# Mutating a minibinder against RTN4IP1

The target is the mitochondrial NAD(P)H oxidoreductase RTN4IP1.

Target sequence: MEFLKTCVLRRNACNAVCFWRSRAVQKLSVRKISTTSPRSTVMPAWVIDKYGKNEVLRFTQNMMIPVIHYPNEVIIKVHAASVNPIDVNMRSGYGATALNIKRDPLHIKTKGEEFPLTLGRDVSGVVMECGLDVRYFKPGDEVWAAVPPWKQGTLSEFVVVSGNEVSLKPKSLTHTQAASLPYVALTAWSAINKVGGLNDKNCTGKRVLILGASGGVGTFAIQVMKAWGAHVTAVCSQDASELVRKLGADDVVDYKSGSVEEQLKSLKPFDFILDNVGGSTETWALNFLKKWSGATYVTLVTPFLLNMDRLGIADGMLQTGVTVGSKALKRSQVGRERGREAGSPLSREPDAELDPRTLRSRPERKAEALTH

Starting binder: MKKSVFLALAFALMVFYFPENAKSEEDRYRKQKEFVEYIDEALESSEDDDEVSESFAKKFVKLLKKSN

The predicted pose of the binder on its target:
């Protein structure tokens, strides 16, 4: 009760990290599992039965406890979870078509079978059960994890994750503290390292542009890019300028004091652009990449998922996630790209892995495919 | 370095680095425990509730260089 009610009460900020404490032990202890009776097959969870605004959120005590279906899975008893901006978007139906394709690529299930859908991408808790291929965790280990958006979320007593999505929790963190970071960490790391190809050995002298730099991912990216020796240009509001400069940004562009495009024209082009804003920024941000250099644009706001809902899957892939080379970029009318699940880097499941190359591989080929 | 960034990097390394660099399942588990102890030491030694000490942050950046 307290855990789930606390989660709902604290989800009102764009970059909010919500801290919850699990009360699942109290609710489960009522079932007296020490008797000869089997354990309950149901659990408390916050679910939605349809997309909409906050009124669609429903607390239930009758959500099915997850079971291990694959040998690389782990069941976590949730002690704390948090809400991310993506959960608000998912509640509203953002990307539902693409996520349902990811959940059921053969279209075996009927529409609406994703419900009841549990939200929440972050968890800290205790390992309850491991699949046969997961031998580096043991029941009783304290862990923290991020859950991909196509899986059932963390606003429940138990959650199933893949073993490569979870790590041992530092003892010095409470579960509440630990539940605030995993999704943002994997988001930023995947965008920078896995998709963007950046690391500590190749960033010296590189110019990086971060759109939406004051958020959790943006502030992470500033610090990592500076630690790796890059020059960082941060786009944010004036209110956040002091913060992003303190974190190490070399240039700050205030989007409220004028056109970002016009302000960026006076700056040298970039080797890497991280777009946390999305929408119309994709149409102009690509012009600020260095030409003929392998420069990369990565977006974490997935108009790809929105476009797939509204324009169909083929059009969605043609308009999203573009990695471009200099001056060779030109859209062309070609068929839709195979592997259309290549959206946000955070959407990757490591074993059924979204290929990180989808956003940055063959940038000129994808750019030519988008010309039409 | 802010504690939130330090922890985010640590989580990412534990998820991406250690599974690929372990010799066995027991080695993977042991390396994760050792790394978590390092994170705990860095957090406990910090006088600022929001920041990791500069000496630990520099050492941690060196670990990031080796992990790639």
């Amino acid at each position: 009760m307290e855990f789930l009610k606390t989660c709902v009460l604290r989800r009102n900020a764009c970059n909010a990290v919500c801290f919850w404490r699990s009360r699942a032990v109290q609710k489960l202890s009522v079932r007296k599992i020490s008797t000869t009776s089997p354990r309950s097959t149901v659990m408390p969870a916050w679910v939605i039965d349809k997309y909409g605004k906050n009124e669609v959120l429903r607390f239930t005590q009758n959500m099915m406890i997850p079971v291990i279906h694959y040998p690389n899975e782990v069941i976590i008893k949730v002690h704390a979870a948090s809400v991310n901006p993506i959960d608000v978007n998912m509640r509203s139906g953002y990307g539902a078509t693409a996520l349902n394709i990811k959940r059921d690529p053969l279209h075996i299930k009927t529409k609406g079978e994703e419900f009841p859908l549990t939200l929440g991408r972050d968890v800290s808790g205790v390992v309850m059960e491991c699949g046969l291929d997961v031998r580096y965790f043991k029941p009783g280990d304290e862990v923290w994890a991020a859950v991909p958006p196509w899986k059932q979320g963390t606003l429940s007593e138990f959650v199933v994750v893949s073993g490569n999505e979870v790590s041992l929790k530092p003892k010095s963190l409470t579960h509440t503290q630990a539940a605030s970071l995993p999704y943002v960490a994997l988001t930023a790391w995947s965008a920078i390292n896995k998709v963007g190809g950046l690391n500590d050995k190749n960033c010296t002298g590189k110019r990086v542009l971060i759109l939406g730099a004051s958020g959790g991912v943006g502030t992470f990216a500033i610090q990592v890019m500076k630690a790796w020796g890059a020059h960082v240009t941060a786009v944010c509001s004036q209110d956040a300028s002091e913060l992003v400069r303190k974190l190490g940004a070399d240039d700050v562009v205030d989007y409220k004091s004028g056109s970002v495009e016009e302000q960026l024209k006076s700056l040298k082009p970039f080797d890497f652009i991280l777009d946390n804003v999305g929408g119309s920024t994709e149409t102009w941000a690509l012009n600020f990449l260095k030409k003929w250099s392998g420069a990369t644009y990565v977006t974490l706001v997935t108009p790809f998922l929105l476009n797939m809902d509204r324009l169909g899957i083929a059009d969605g892939m043609l308009q999203t996630g573009v990695t471009v080379g200099s001056k060779a970029l030109k859209r062309s009318q070609v068929g839709r790209e195979r592997g259309r699940e290549a959206g946000s880097p955070l959407s990757r499941e490591p074993d059924a892995e979204l290929d990180p190359r989808t956003l940055r591989s063959r940038p000129e080929r994808k750019a030519e495919a988008l010309t039409h | 370095m802010k504690k939130s960034v330090f922890l985010a990097l640590a989580f990412a390394l534990m998820v991406f680095y250690f599974p690929e660099n372990a010799k066995s399942e027991e080695d993977r588990y042991r390396k994760q425990k050792e790394f978590v102890e390092y994170i705990d030491e860095a957090l406990e030694s910090s006088e600022d509730d929001d920041e990791v000490s500069e000496s630990f942050a520099k050492k941690f950046v060196k670990l990031l260089k080796k992990s790639n």

All structures and binding effects here are predicted by computer; none has been measured.

## V5T + A8M

Problem: In the binder's first helix, Val5 touches target Phe220 and Gln223, and Ala8 touches target Ala185 and Phe220. What does V5T + A8M do?

Solution: The mutant is predicted to bind far more tightly and becomes the running best. Thr5 adds a hydrogen bond to Gln223, while Met8 also reaches target Leu181 and Val184. Polar pairing, fuller hydrophobic packing or both could account for the gain.

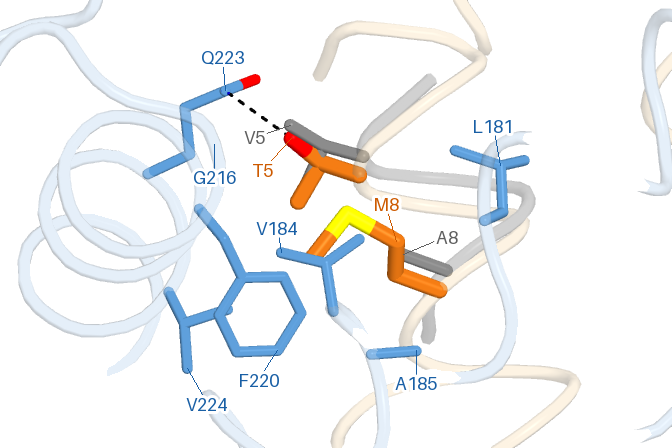
V5T + A8M near target Leu181, Val184, Phe220 and Gln223, with old side chains gray, new ones orange and target residues blue. Here and below, any dashes link polar atoms that lie close in one sampled model; the description keeps to bonds found in a majority of the models.

## M1Q + F11L + D40Q

Problem: Binder Met1 grazes target Gln223 and Ala227. Phe11 nestles among target Trp144, Ala145, Ser167, Pro182, Ala185 and Leu186, and Asp40, in the second helix, hydrogen-bonds to target Lys171 and Ser172. How does M1Q + F11L + D40Q fare?

Solution: It is predicted to bind far worse and is discarded. The binder adopts a different pose, with Leu11 touching only target Trp144 and Pro170, and Gln40 bonding only to the Lys171 backbone. Either loss could be responsible.

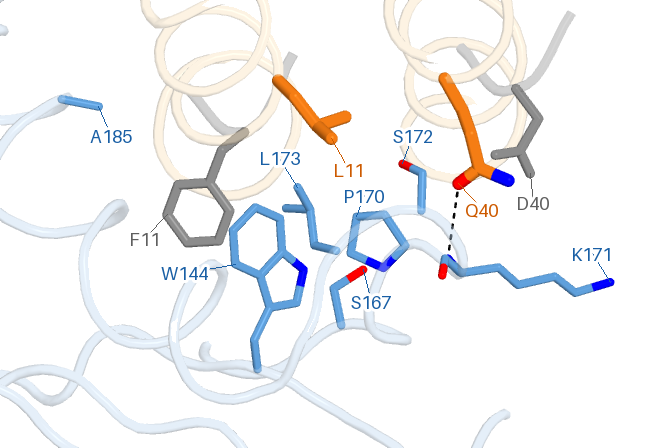
F11L + D40Q beside target Trp144, Pro170, Lys171 and Ser172.

## K2T

Problem: Binder Lys2, in the opening loop, contacts target Gln223 and Leu247 and lies near the like charge of target Lys246. Does K2T matter?

Solution: It is predicted to be neutral, so Lys2 stays. Thr2 sheds the repulsion and adds a hydrogen bond to Gln223 but loses Leu247, perhaps an even trade.

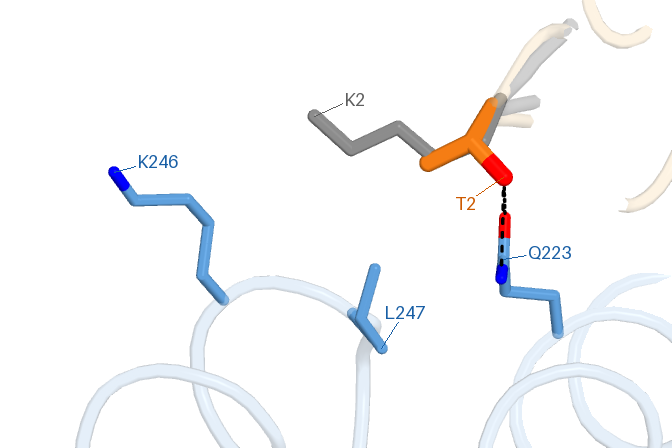
K2T near target Gln223, Lys246 and Leu247.

## F11V + L64I

Problem: Binder Phe11 occupies the hydrophobic site around target Trp144, and Leu64, in the third helix, brushes target Trp189. What follows from F11V + L64I?

Solution: Predicted binding is far weaker, and both mutations are dropped. The pose shifts, Ile64 meets target Trp228, and Val11 retains only Trp144. Valine is probably too small to replace the ring, though its effect is not isolated.

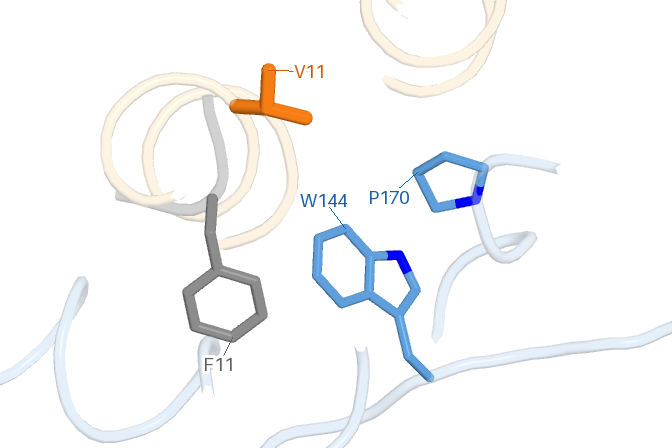
F11V near target Trp144 and Pro170, with the old binder superimposed on the new pose.

## D40H

Problem: Binder Asp40 rests against target Pro170 and hydrogen-bonds to the backbone of Lys171 and Ser172 and to the Ser172 side chain. What is the effect of D40H?

Solution: This single mutation is predicted to be strongly deleterious and is rejected. His40 only skims the loop, without those bonds. A short carboxylate seems to fit these donors in a way that neither histidine nor glutamine reproduces.

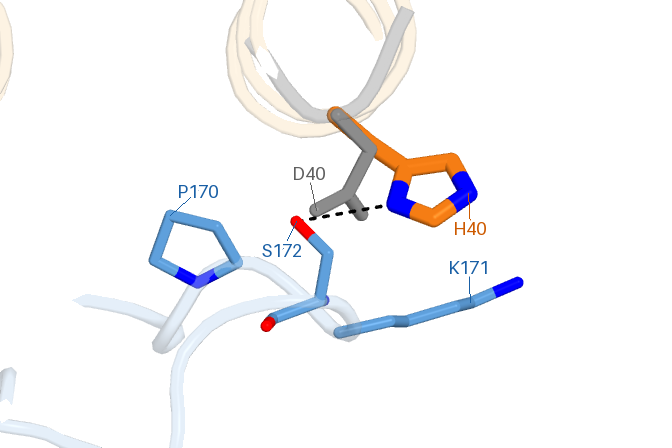
D40H beside target Pro170, Lys171 and Ser172.

## L7A + V15E + K62A

Problem: Binder Leu7 touches target Trp144, Leu173 and Leu181, Val15 touches target Leu186, and Lys62 has no lasting target contact. How does L7A + V15E + K62A compare with the running best?

Solution: It is predicted to bind about equally well and is not kept. In a shifted pose, Ala7 loses most of its packing while Glu15 hydrogen-bonds to target Ser167. New contacts may offset the loss.

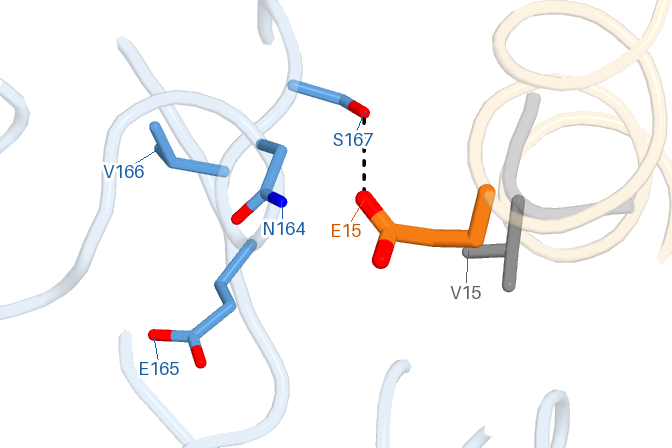
V15E near target Asn164, Glu165 and Ser167, with the old binder superimposed on the new pose.

## V15D + E25D

Problem: Binder Val15 meets target Leu186, while Glu25 lies against target Arg135 and Tyr136 and bonds to the Arg135 backbone. What does V15D + E25D change?

Solution: The pair is predicted to be neutral, leaving the running best unchanged. Asp15 gains a salt bridge to target Arg357, but the shorter Asp25 keeps only Tyr136. These effects may cancel, or both be small.

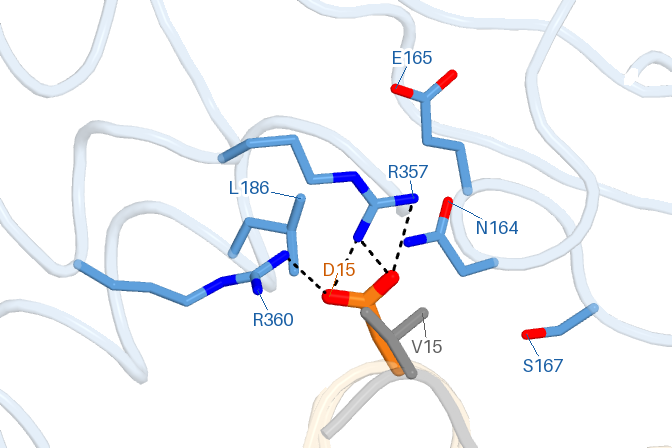
V15D near target Leu186 and Arg357.

## E25P

Problem: Binder Glu25, early in the second helix, contacts target Arg135 and Tyr136, with a hydrogen bond to the former's backbone. How does E25P fare?

Solution: It is predicted to be beneficial and gives the new running best. Pro25 merely leans on Arg135, so the contacts do not explain the gain. Proline may stiffen the start of the helix.

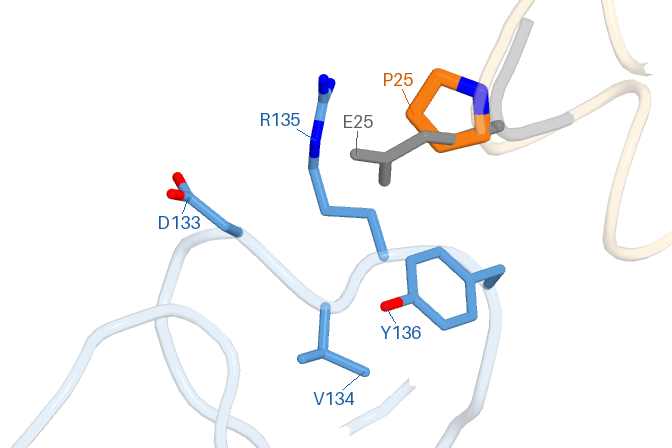
E25P beside target Arg135 and Tyr136.

## A12V + F16E + S45A

Problem: Binder Ala12 touches target Trp189, Phe16 lies against target Leu186, Trp189, Lys194 and Ala314, and Ser45 makes no regular target contact. What comes of A12V + F16E + S45A?

Solution: The mutant is predicted to bind better, and all three mutations carry forward. Val12 adds contact with target Ala185, Glu16 forms a salt bridge with Lys194, and binder Glu26 gains one with target Arg135. Snugger packing and charge pairing plausibly contribute, but their shares are unknown.

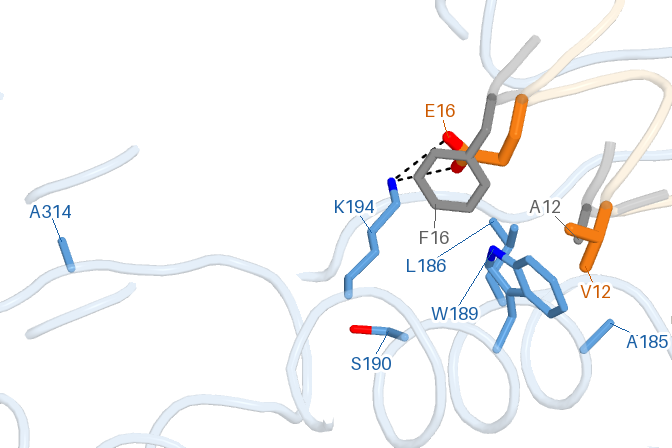
A12V + F16E near target Ala185, Trp189 and Lys194.

## K65R

Problem: Binder Lys65, in the third helix, makes only glancing contact with target Asp200. What does K65R do?

Solution: The predicted effect is neutral, and Lys65 remains. Arginine carries the same charge and stays just as peripheral.

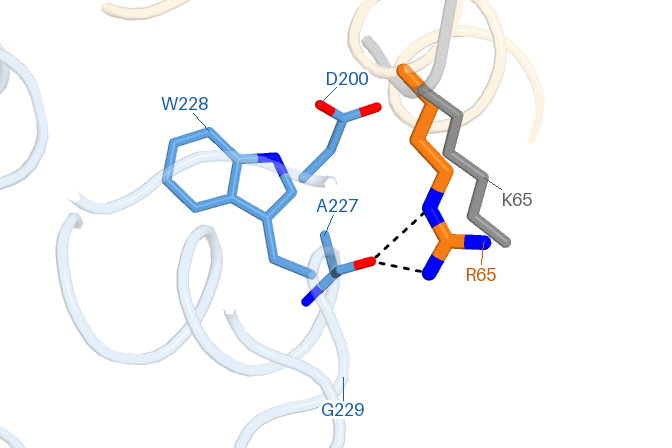
K65R near target Asp200.

## L9F + F11S + K65E

Problem: Binder Leu9 contacts target Phe220 and Val224, Phe11 contacts target Trp144, Ala145, Pro182 and Leu186, and Lys65 grazes target Asp200. How does L9F + F11S + K65E perform?

Solution: It is predicted to bind far more weakly and is set aside. Phe9 loses Phe220, Ser11 leaves its site nearly empty, and Glu65 brings a like charge near Asp200. The missing ring at position 11 is the likeliest cause, as with the leucine and valine mutants.

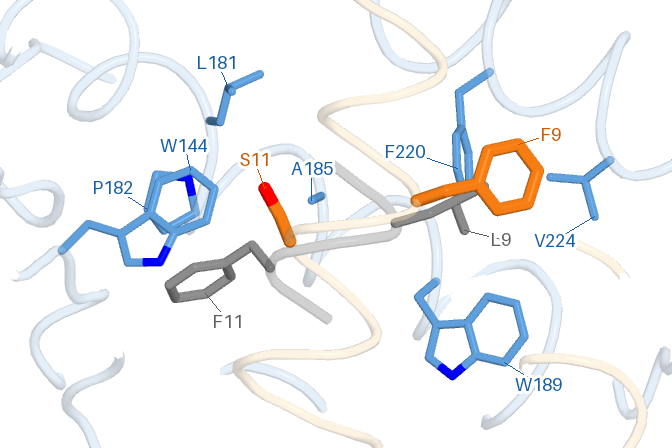
L9F + F11S among target Trp144, Pro182, Phe220 and Val224.

## L9Y

Problem: Binder Leu9 sits against target Phe220 and Val224. What happens with L9Y alone?

Solution: Predicted binding is about the same, so Leu9 is retained. Tyr9 keeps both partners and also reaches target Trp189 and Trp228. There appears to be room for a ring, but extra contacts need not bring a benefit.

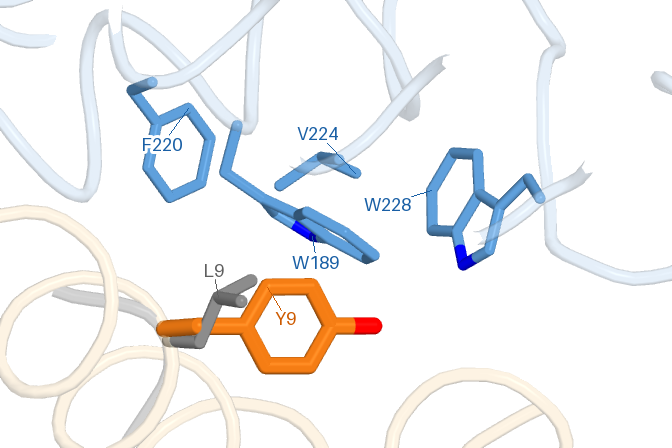
L9Y among target Trp189, Phe220, Val224 and Trp228.

## V15K + P25E

Problem: Binder Val15 now skirts target Asn164 through Ser167, and Pro25 leans on target Arg135. What is the outcome of V15K + P25E?

Solution: The mutant is predicted to bind worse and is not adopted. Lys15 bonds to the Asn164 backbone and Glu25 regains its old contacts, but binder Glu26 and Arg28 lose their links to Arg135 and Asn164. Undoing the favorable proline may be explanation enough.

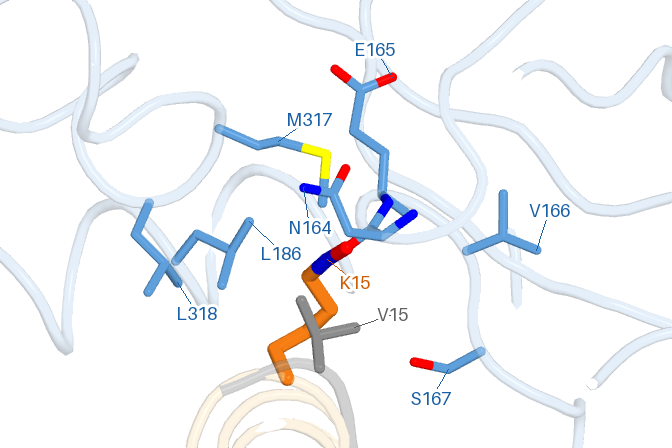
V15K near target Asn164 and Glu165.

## E26K + V61L

Problem: Binder Glu26 forms a salt bridge with target Arg135, and Val61 brushes target Ala227. How does E26K + V61L compare?

Solution: It is predicted to be neutral, and the running best stands. Lys26 loses the bridge, while Leu61 settles against Ala227. Either the bridge is worth little or the added packing compensates.

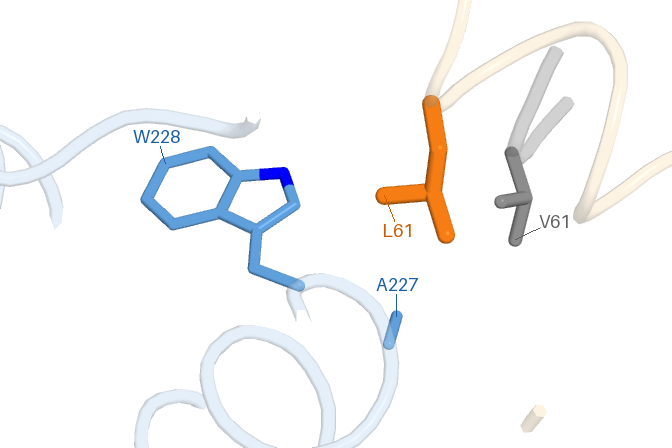
V61L near target Ala227 and Trp228.

## M8R + Q32G + E51A

Problem: Binder Met8 lies among target Leu181, Val184, Ala185 and Phe220. Gln32 touches target Phe137 and bonds to the Leu168 backbone, and Glu51 pairs with target Lys246. What does M8R + Q32G + E51A do?

Solution: The combination is predicted to be deleterious and is dropped. Arg8 keeps the same neighbors but puts a charge among them, Gly32 loses the hydrogen bond and may loosen its helix, and Ala51 loses the salt bridge. Any of these could contribute.

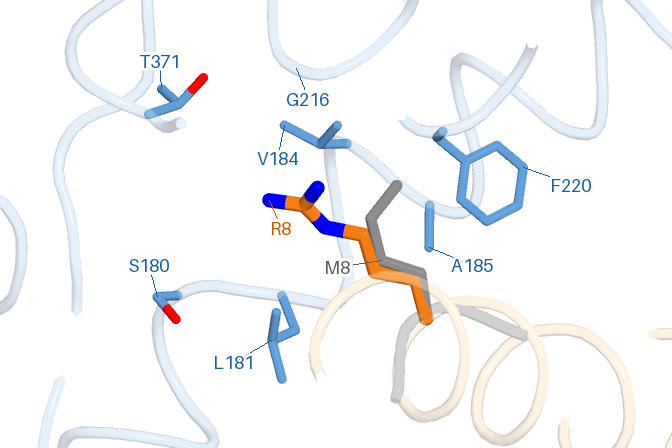
M8R among target Leu181, Val184, Ala185 and Phe220.

## K33L

Problem: Binder Lys33, in the second helix, rests on target Leu168. Does K33L make a difference?

Solution: The mutant is predicted to bind similarly and is not carried forward. Leu33 touches the same residue, suggesting that lysine's hydrocarbon stem already does the job.

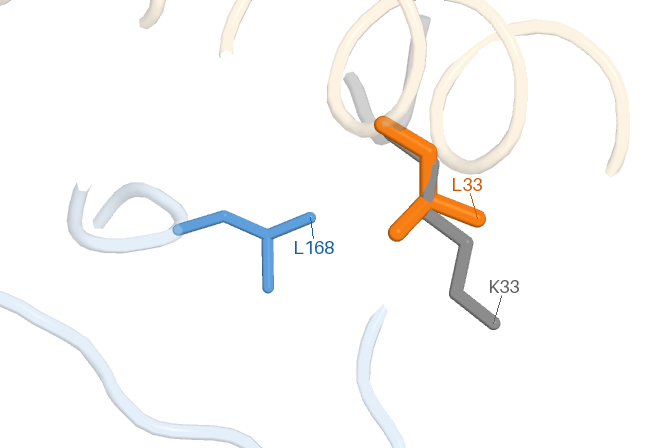
K33L beside target Leu168.

## L7R + K33Y

Problem: Binder Leu7 contacts target Leu173 and Leu181, and Lys33 contacts target Leu168. How does L7R + K33Y fare?

Solution: It is predicted to bind far worse, and neither mutation is kept. Arg7 stays between the leucines, while Tyr33 makes only faint contact. Since alanine was tolerated at position 7 in another combination, burying a charge is a plausible cause, though tyrosine may share the blame.

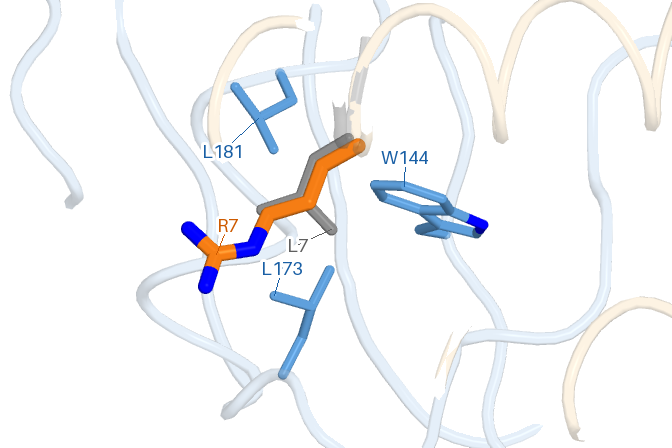
L7R near target Trp144, Leu173 and Leu181.

## What this target wants from a binder

The best design carries V5T + A8M + A12V + F16E + E25P + S45A. It is predicted to bind far better than the start, with a confidently modelled interface.

Final binder: MKKSTFLMLAFVLMVEYFPENAKSPEDRYRKQKEFVEYIDEALEASEDDDEVSESFAKKFVKLLKKSN

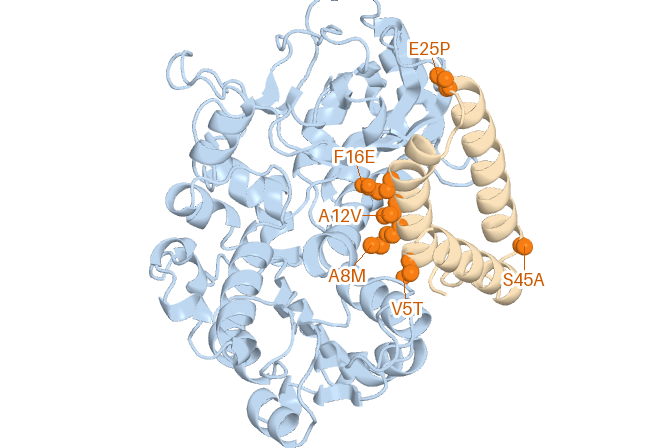
The final complex, with the target pale blue, the binder pale orange and the mutated side chains as orange spheres.

The predictions favor a hydrophobic face on the binder's first helix: Phe11 against target Trp144 and Pro182, Met8 against target Leu181 and Phe220, and Val12 against target Trp189, flanked by Leu7 and Leu9. At its edges they favor polar partners, Thr5 for target Gln223 and Glu16 for target Lys194, although each arrived alongside other mutations.

On the binder's second helix, single mutants support Asp40, which hydrogen-bonds to target Lys171 and Ser172, and Pro25. Between them, Tyr29, Gln32 and Val36 cover target Leu168. Binder positions 2, 9, 33 and 65 each accept a substitution with little predicted change.

The predictions argue against replacing Asp40 and, on the evidence of combined mutants, against shrinking Phe11 or placing arginine at the hydrophobic positions 7 and 8.